# Designing a minibinder for a ubiquitin Mut7-C domain-containing protein

An aspartate on an exposed β-strand stands out at this site: its backbone can pair with a binder strand while its side chain offers a negative charge. It belongs to a ubiquitin Mut7-C domain-containing protein from Sporomusaceae, of which the sequence here may be a single domain.

Target: MVIEVRLFAELKKYAPSSTSGVLAVDVSESILVKELLEELEILESEVGSIKVNGHACDVRYALDDGDRIDLLPTKNN

Starting minibinder, 92 residues: QQRRREEEEEEELIREFLETARRIARNGGAIHVIVPRRFPRRVRQNPGAAVRRFARFARILRRSGDESPEIQQAIRVARRLIRVFRRRLRQQ

Structure prediction before any mutation:
């Protein structure tokens, strides 16, 4: 399935060539957010909040095809 | 013979999509396309899922508003792959 990932602030370091901080990612069906972070080599400890389709979620959320996930760093107020 | 030619066309288009994704990454396009090493095999094994994958990629890329040649090429190749795999589904 294909997931849209938006990286905010210092998390953009994980996609330095993407000018918008956006990734379009092909992943396995029913992948968890935690597993997506592992595949993208993003440190979970650096992620302060997670939104999927605008709704707050945690790393155990199971992603669906076409989901948009927003990743914000730990110092997000 | 015809079947072999169609499979060769599918493989070439998949390879072209992957090469375009790599050029986007090198040239700093607005959206980076990430696919696993097994992506070509997964796409060929499930034409219905392939249609959905390439439709999703094309939608995300088009929504970016990035008019660069590499992004536009990725959209164009994804649309061709959608047509190829839809035809294959009709033959089932």
């Amino acid at each position: 399935m294909v997931i849209e990932v938006r990286l905010f602030a210092e998390l953009k370091k994980y996609a330095p060539s993407s000018t918008s901080g956006v990734l379009a990612v092909d992943v396995s069906e029913s992948i968890l957010v935690k597993e997506l972070l592992e595949e993208l080599e993003i440190l979970e400890s650096e992620v302060g909040s997670i939104k999927v389709n605008g709704h707050a979620c945690d790393v155990r959320y199971a992603l669906d095809d076409g989901d948009r996930i927003d990743l914000l760093p730990t110092k997000n107020n | 013979q015809q079947r072999r030619r169609e499979e060769e066309e599918e493989e070439e288009l998949i390879r072209e999509f992957l090469e375009t994704a790599r050029r986007i990454a090198r040239n700093g396009g607005a959206i980076h396309v990430i696919v696993p090493r097994r992506f070509p095999r997964r796409v060929r094994q499930n034409p219905g899922a392939a249609v959905r994958r390439f439709a999703r990629f094309a939608r995300i890329l088009r929504r970016s508003g990035d008019e660069s040649p590499e992004i536009q090429q990725a959209i164009r190749v994804a649309r061709r792959l959608i047509r190829v795999f839809r035809r294959r589904l009709r033959q089932q």

The aspartate is target D26. Binder residues 31–34 form a strand alongside target V22–D26, and the preceding binder loop meets the target's S17–S20 loop. The binder's third helix lies across target V2, E4 and A24, near D65 and G66. All structures and binding outcomes here are computed, and none comes from an experiment.

## 1. Positions 39 and 56

The first variant changes F to Q at position 39 and R to Y at position 56. F39, in the binder's second helix, rests against target D26, while R56, in the third, touches target V2 and G66.

The pair is predicted to be strongly deleterious. Q39 has no lasting contact, whereas Y56 keeps the arginine's partners and adds target D65. Losing the phenyl ring may be responsible, but the two effects cannot be separated.

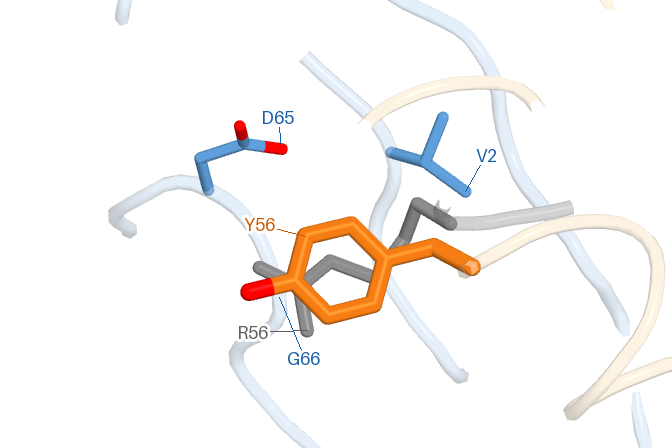
R to Y at position 56, with the old side chain gray, the new one orange, and target V2, D65 and G66 blue. These views use one predicted model apiece and draw its polar contacts as dashes; some don't hold up in repeat predictions, and the text doesn't count them.

## 2. Position 52

Next comes R to K at position 52, where the third helix only grazes target D65.

Although it preserves the charge, this substitution is predicted to be strongly deleterious. No reliable binding arrangement emerges, and the faint original contact does not explain why.

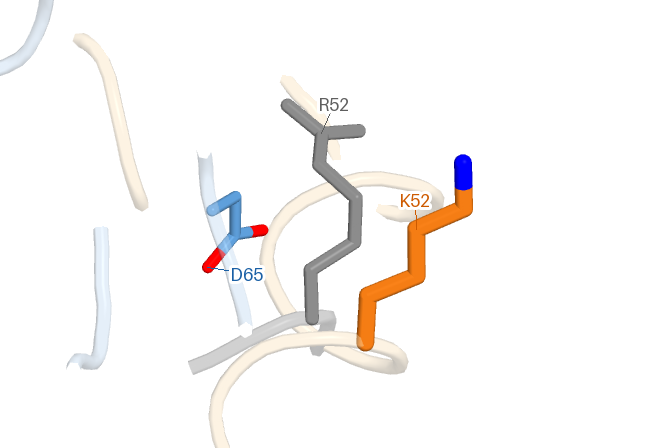
R to K at position 52, beside target D65.

## 3. Position 56

Changing R to N at position 56 shortens the side chain lying against target V2 and G66.

The substitution is predicted to be beneficial, making this the best design so far. N56 keeps the V2 contact and hydrogen-bonds to target D65, while binder H32 gains a hydrogen bond to the backbone of target S17. The short amide probably suits the distance to the acidic D65. N56 is carried forward.

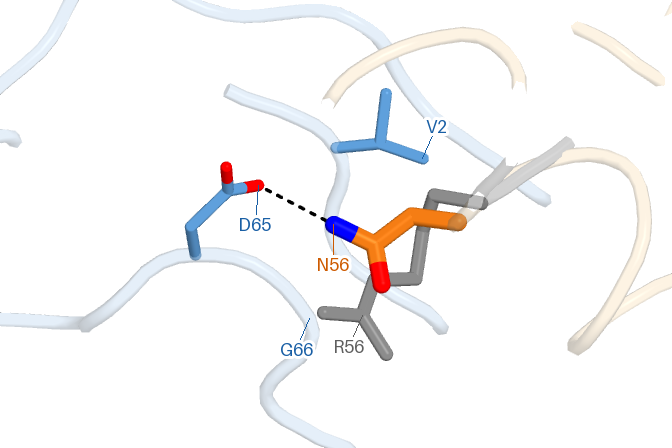
R to N at position 56, with target V2, D65 and G66.

## 4. Positions 28 and 39

This variant combines G to K at position 28 with F to L at position 39. The loop glycine lightly brushes target S17 and T19, and F39 contacts target D26.

Together they are predicted to be strongly deleterious, leaving the binder without a dependable placement. The loop may need glycine's flexibility, leucine may be a poor replacement for the ring, or both.

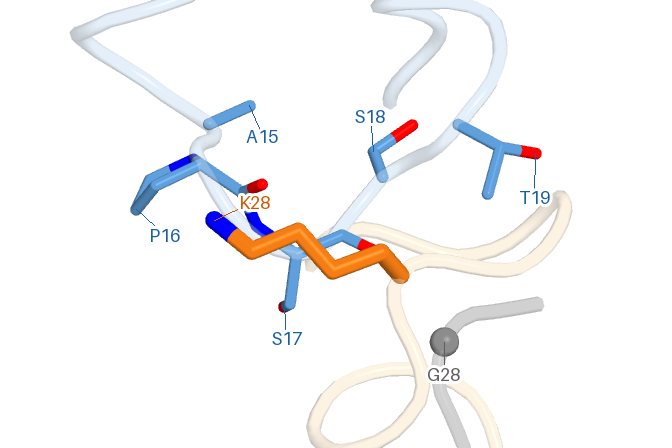
G to K at position 28, overlaid on the earlier design's pose beside target A15–T19.

## 5. Position 39

On its own, F to A at position 39 removes the ring next to target D26.

The effect is predicted to be strongly deleterious. A39 makes no persistent contact, binder I31 loses target L23, and binder H32 loses its bond to target S17. New backbone bonds from binder G29 to the target loop do not compensate. The ring may help seat the neighboring strand.

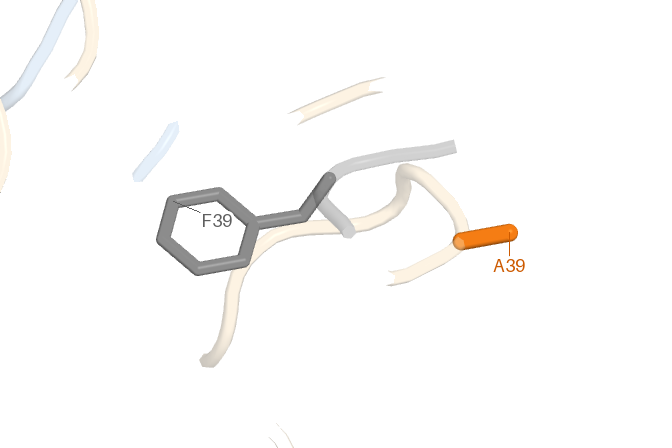
F to A at position 39, with the old binder overlaid on the new pose and no target residue near enough to draw.

## 6. Position 36

Just beyond the binder strand, P to E at position 36 replaces a loop proline that leans on target D26.

This is predicted to be deleterious. E36 brings a negative charge close to D26, so repulsion is a likely cause, perhaps compounded by the loss of proline's rigidity.

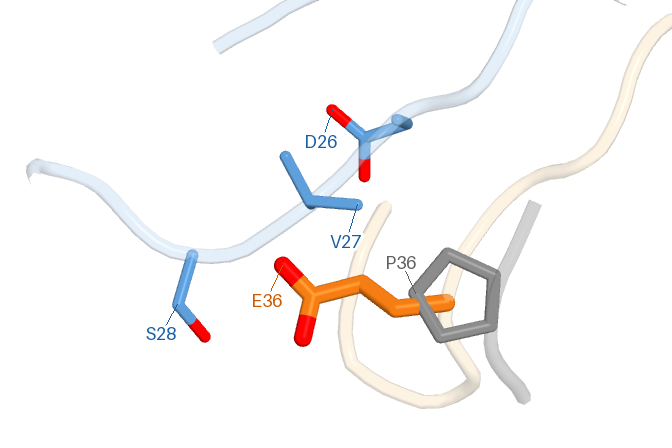
P to E at position 36, near target D26, V27 and S28.

## 7. Positions 57 and 60

The third helix receives F to I at position 57 and I to R at position 60. F57 covers target V2 and A24, and I60 sits against target E4.

The combination is predicted to be strongly deleterious, and no convincing complex forms in the model. Arginine could in principle pair with E4, but disrupting the helix's hydrophobic face probably costs more. Neither substitution can be blamed individually.

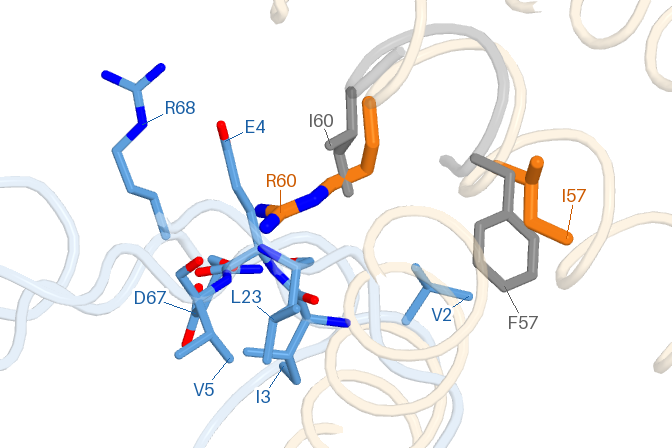
F to I at position 57 and I to R at position 60, overlaid on the earlier design's pose near target V2–V5, L23, D67 and R68.

## 8. Position 39

With F to V at position 39, a branched aliphatic group replaces the ring touching target D26.

Valine is predicted to be strongly deleterious. Like alanine, it fails to hold contact, and the binder strand loses interactions with target L23 and S17. Every variant lacking F39 has fared badly, suggesting that hydrophobicity without the ring's size and shape is insufficient.

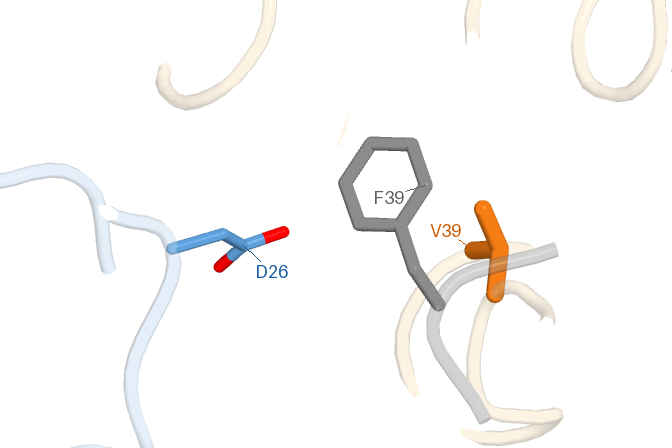
F to V at position 39, beside target D26.

## 9. Position 57

Here F to M at position 57 puts a flexible chain where the ring covers target V2 and A24.

The change is predicted to be deleterious. M57 retains both partners, but binder H32 loses contact with target S17 and S18, despite gains at binder G29 and N56. A rigid ring may support the helix better on these small hydrophobic residues.

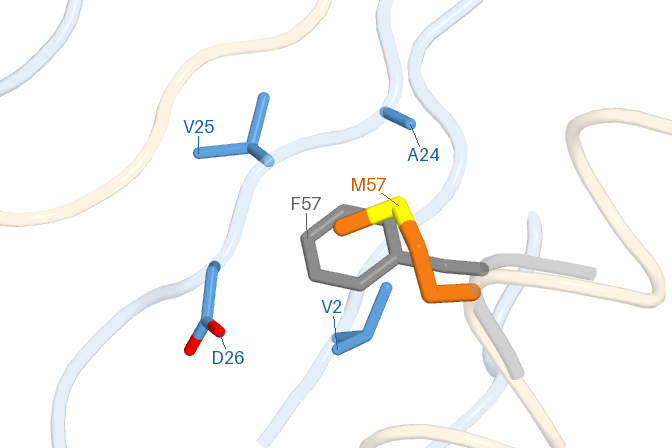
F to M at position 57, with target V2 and A24–D26.

## 10. Position 30

A to L at position 30 enlarges a loop residue that hydrogen-bonds through its backbone to target S18 and S20.

This substitution is predicted to be neutral and is not kept. L30 gains packing against S20 but loses the backbone-to-backbone bond with it. Its other hydrogen bonds survive, plausibly because they do not depend on the side chain.

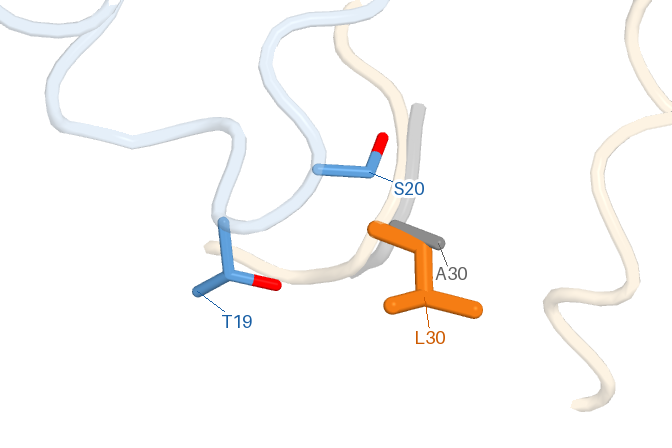
A to L at position 30, next to target T19 and S20.

## 11. Positions 31 and 59

I to K at position 31 arrives with R to Y at position 59. In the strand, I31 touches target V22 and L23, while R59 in the third helix hydrogen-bonds to the backbone of target G66.

This pairing is predicted to be strongly deleterious, and the binder's placement becomes uncertain. Either a charge against hydrophobic residues or the loss of arginine's hydrogen bond could contribute.

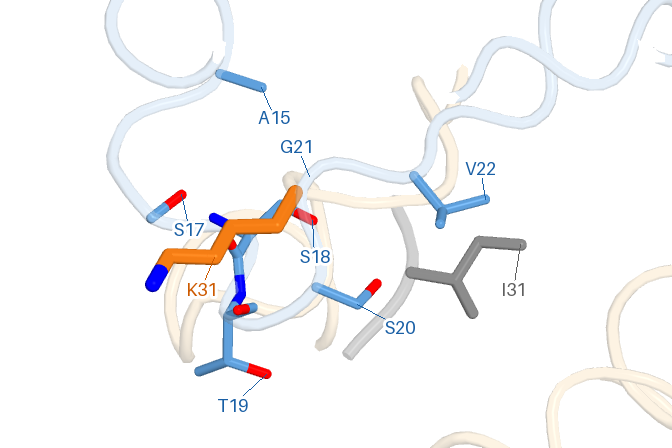
I to K at position 31, overlaid on the earlier design's pose near target A15 and S17–V22.

## 12. Positions 33 and 63

The substitutions are V to R at position 33 and R to M at position 63. Strand residue V33 skims target A24. Helical R63 forms a salt bridge with target E4, though it also lies near the positive target R68.

The variant is predicted to be strongly deleterious. The binder shifts, R33 pairs with target E39, M63 loses its grip, and binder A30 gives up its bonds to target S18 and S20. Relocating a positive charge may encourage a poorer alignment.

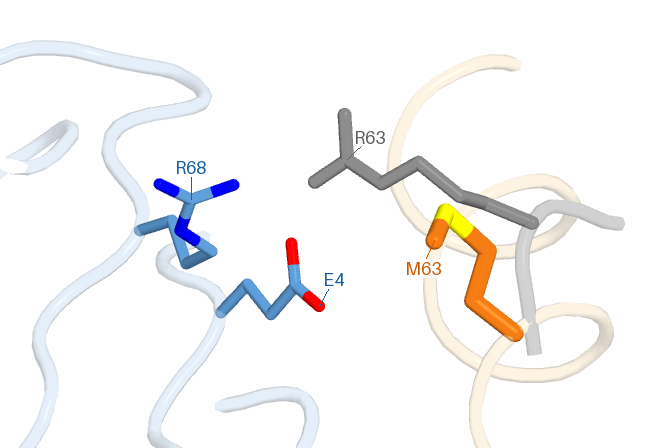
R to M at position 63, with target E4 and R68.

## 13. Position 31

I to L at position 31 moves the branch point of the side chain touching target V22 and L23.

Leucine is predicted to be deleterious. It keeps V22 and loses L23, though that loss need not be the cause. β-branched residues generally favor strands, so leucine may support this backbone less well.

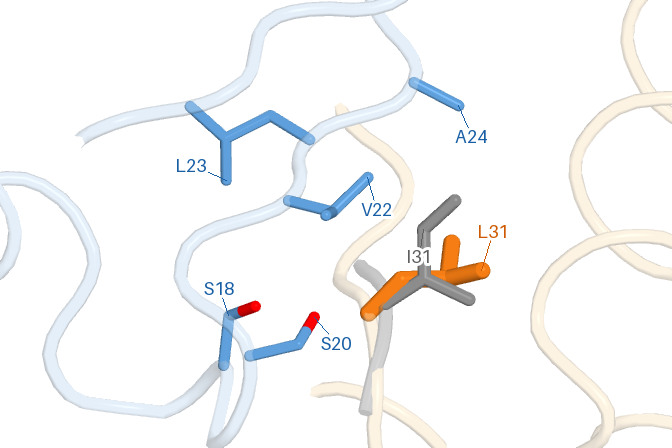
I to L at position 31, among target S18, S20 and V22–A24.

## 14. Position 60

I to V at position 60 trims the helical side chain resting on target E4.

The smaller residue is predicted to be deleterious. V60 still touches E4, so the contacts offer no clear explanation. Looser packing or valine's lower helix propensity could matter.

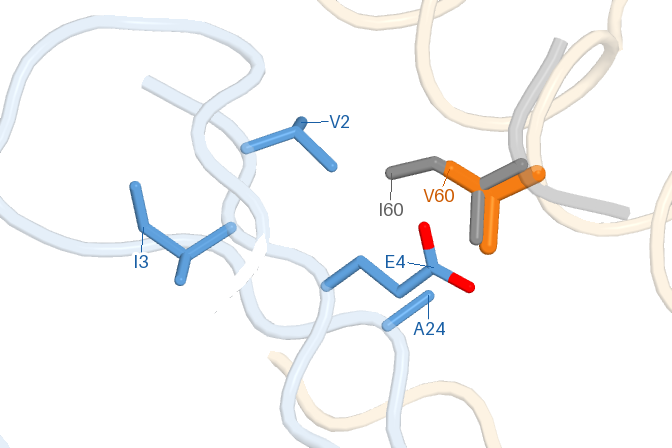
I to V at position 60, near target V2–E4 and A24.

## 15. Position 53

R to Y at position 53 replaces a third-helix arginine that contacts target V2 and forms a salt bridge with target D26.

The swap is predicted to be deleterious. Y53 touches both partners and hydrogen-bonds to D26, while the binder strand loses contacts with target S17, S18 and L23. A neutral hydrogen bond seems a poor substitute for the charge pair.

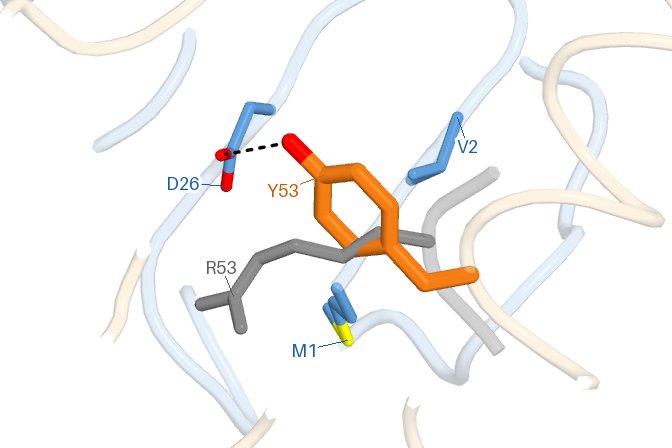
R to Y at position 53, with target M1, V2 and D26.

## 16. Positions 29 and 31

This variant joins G to S at position 29 with I to V at position 31. Loop residue G29 shares a backbone hydrogen bond with target T19, and I31 contacts target V22 and L23.

The pair is predicted to be beneficial, and both join N56 in the best design so far. The S29 backbone bonds to target S17 and T19, although binder A30 and H32 give up some contacts with that loop. V31 touches only V22, as leucine did, but remains β-branched. Better loop pairing or strand preference may help, and neither substitution is tested alone.

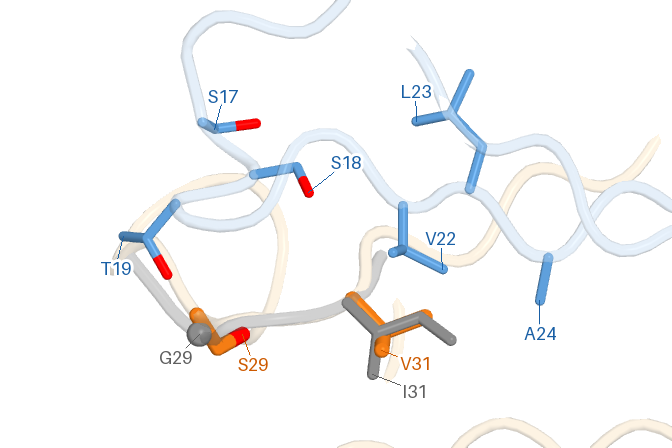
G to S at position 29 and I to V at position 31, beside target S17–T19 and V22–A24.

## 17. Position 32

H to Q at position 32 alters a strand residue that touches target L23 and pairs with the backbone of target V22 and A24.

Glutamine is predicted to be beneficial and is carried forward. Q32 preserves those interactions, settles against target S17 and S18, and hydrogen-bonds to the S17 backbone. Its flexible amide apparently reaches a loop that histidine no longer engages in the preceding design.

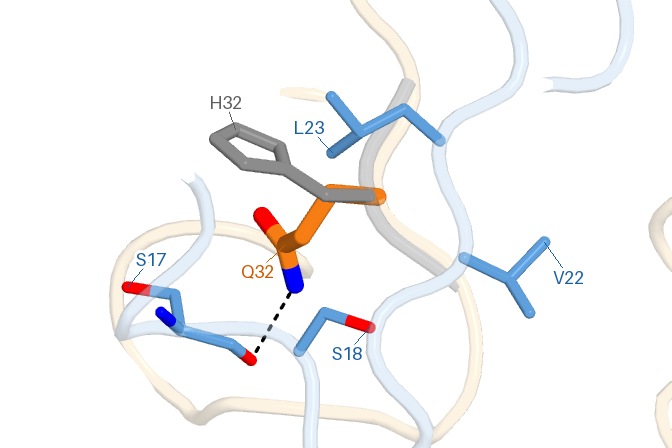
H to Q at position 32, with target S17, S18, V22 and L23.

## 18. Positions 52 and 53

R to I at position 52 is combined with R to P at position 53. In the best design so far, R52 forms a salt bridge with target D65, while R53 pairs with target D26 and touches V2.

The result is predicted to be deleterious. Both new residues make only glancing contact, binder Q32 loses its bond to target S17, and binder R42 loses its bond to target S28. The missing salt bridges and a proline within the helix are both plausible causes.

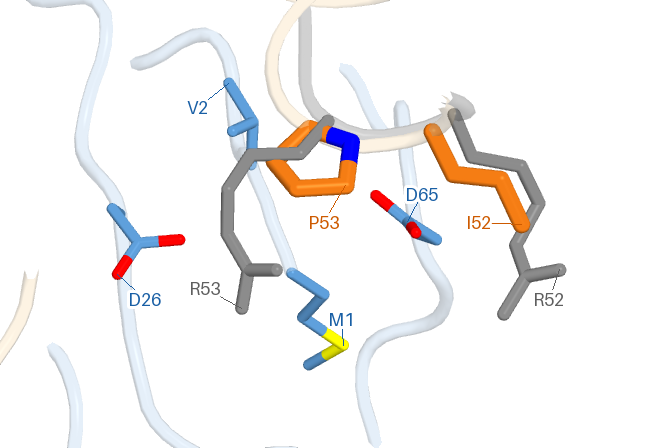
R to I at position 52 and R to P at position 53, near target M1, V2, D26 and D65.

## The overall best design

Variant 17 is the overall best, with a confidently modelled interface and far better predicted binding than the start. It carries G to S at position 29, I to V at position 31, H to Q at position 32 and R to N at position 56.

Final sequence: QQRRREEEEEEELIREFLETARRIARNGSAVQVIVPRRFPRRVRQNPGAAVRRFANFARILRRSGDESPEIQQAIRVARRLIRVFRRRLRQQ

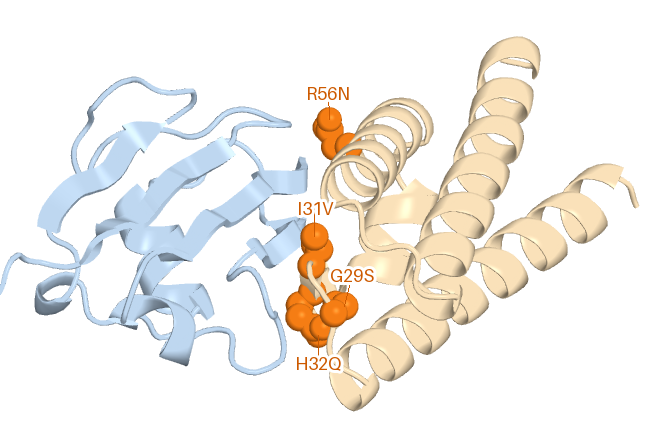
The final complex, with the target pale blue, the binder pale orange and side chains that differ from the start as orange spheres.

## What this target wants from a binder

The predictions favor a strand that pairs with target V22–D26 through binder positions 32 and 34. They prefer a β-branched hydrophobic residue at 31 and glutamine at 32, with the backbone of positions 29 and 30 engaging the target's S17–S20 loop.

Around target D26, the favored binder residues are P36, F39 and the positively charged R53. On the third helix, F57 and I60 supply hydrophobic bulk over target V2, A24 and E4. Polar contacts line the rim, where binder N56 and R52 meet target D65, R59 meets G66, and R63 meets E4.

The predictions disfavor smaller side chains at 39, 57 or 60, an acid beside target D26, and replacing the arginine at 52 or 53. Variants with a new positive charge at 28, 31, 33 or 60 also fare badly, although each carries a second substitution that may share the blame.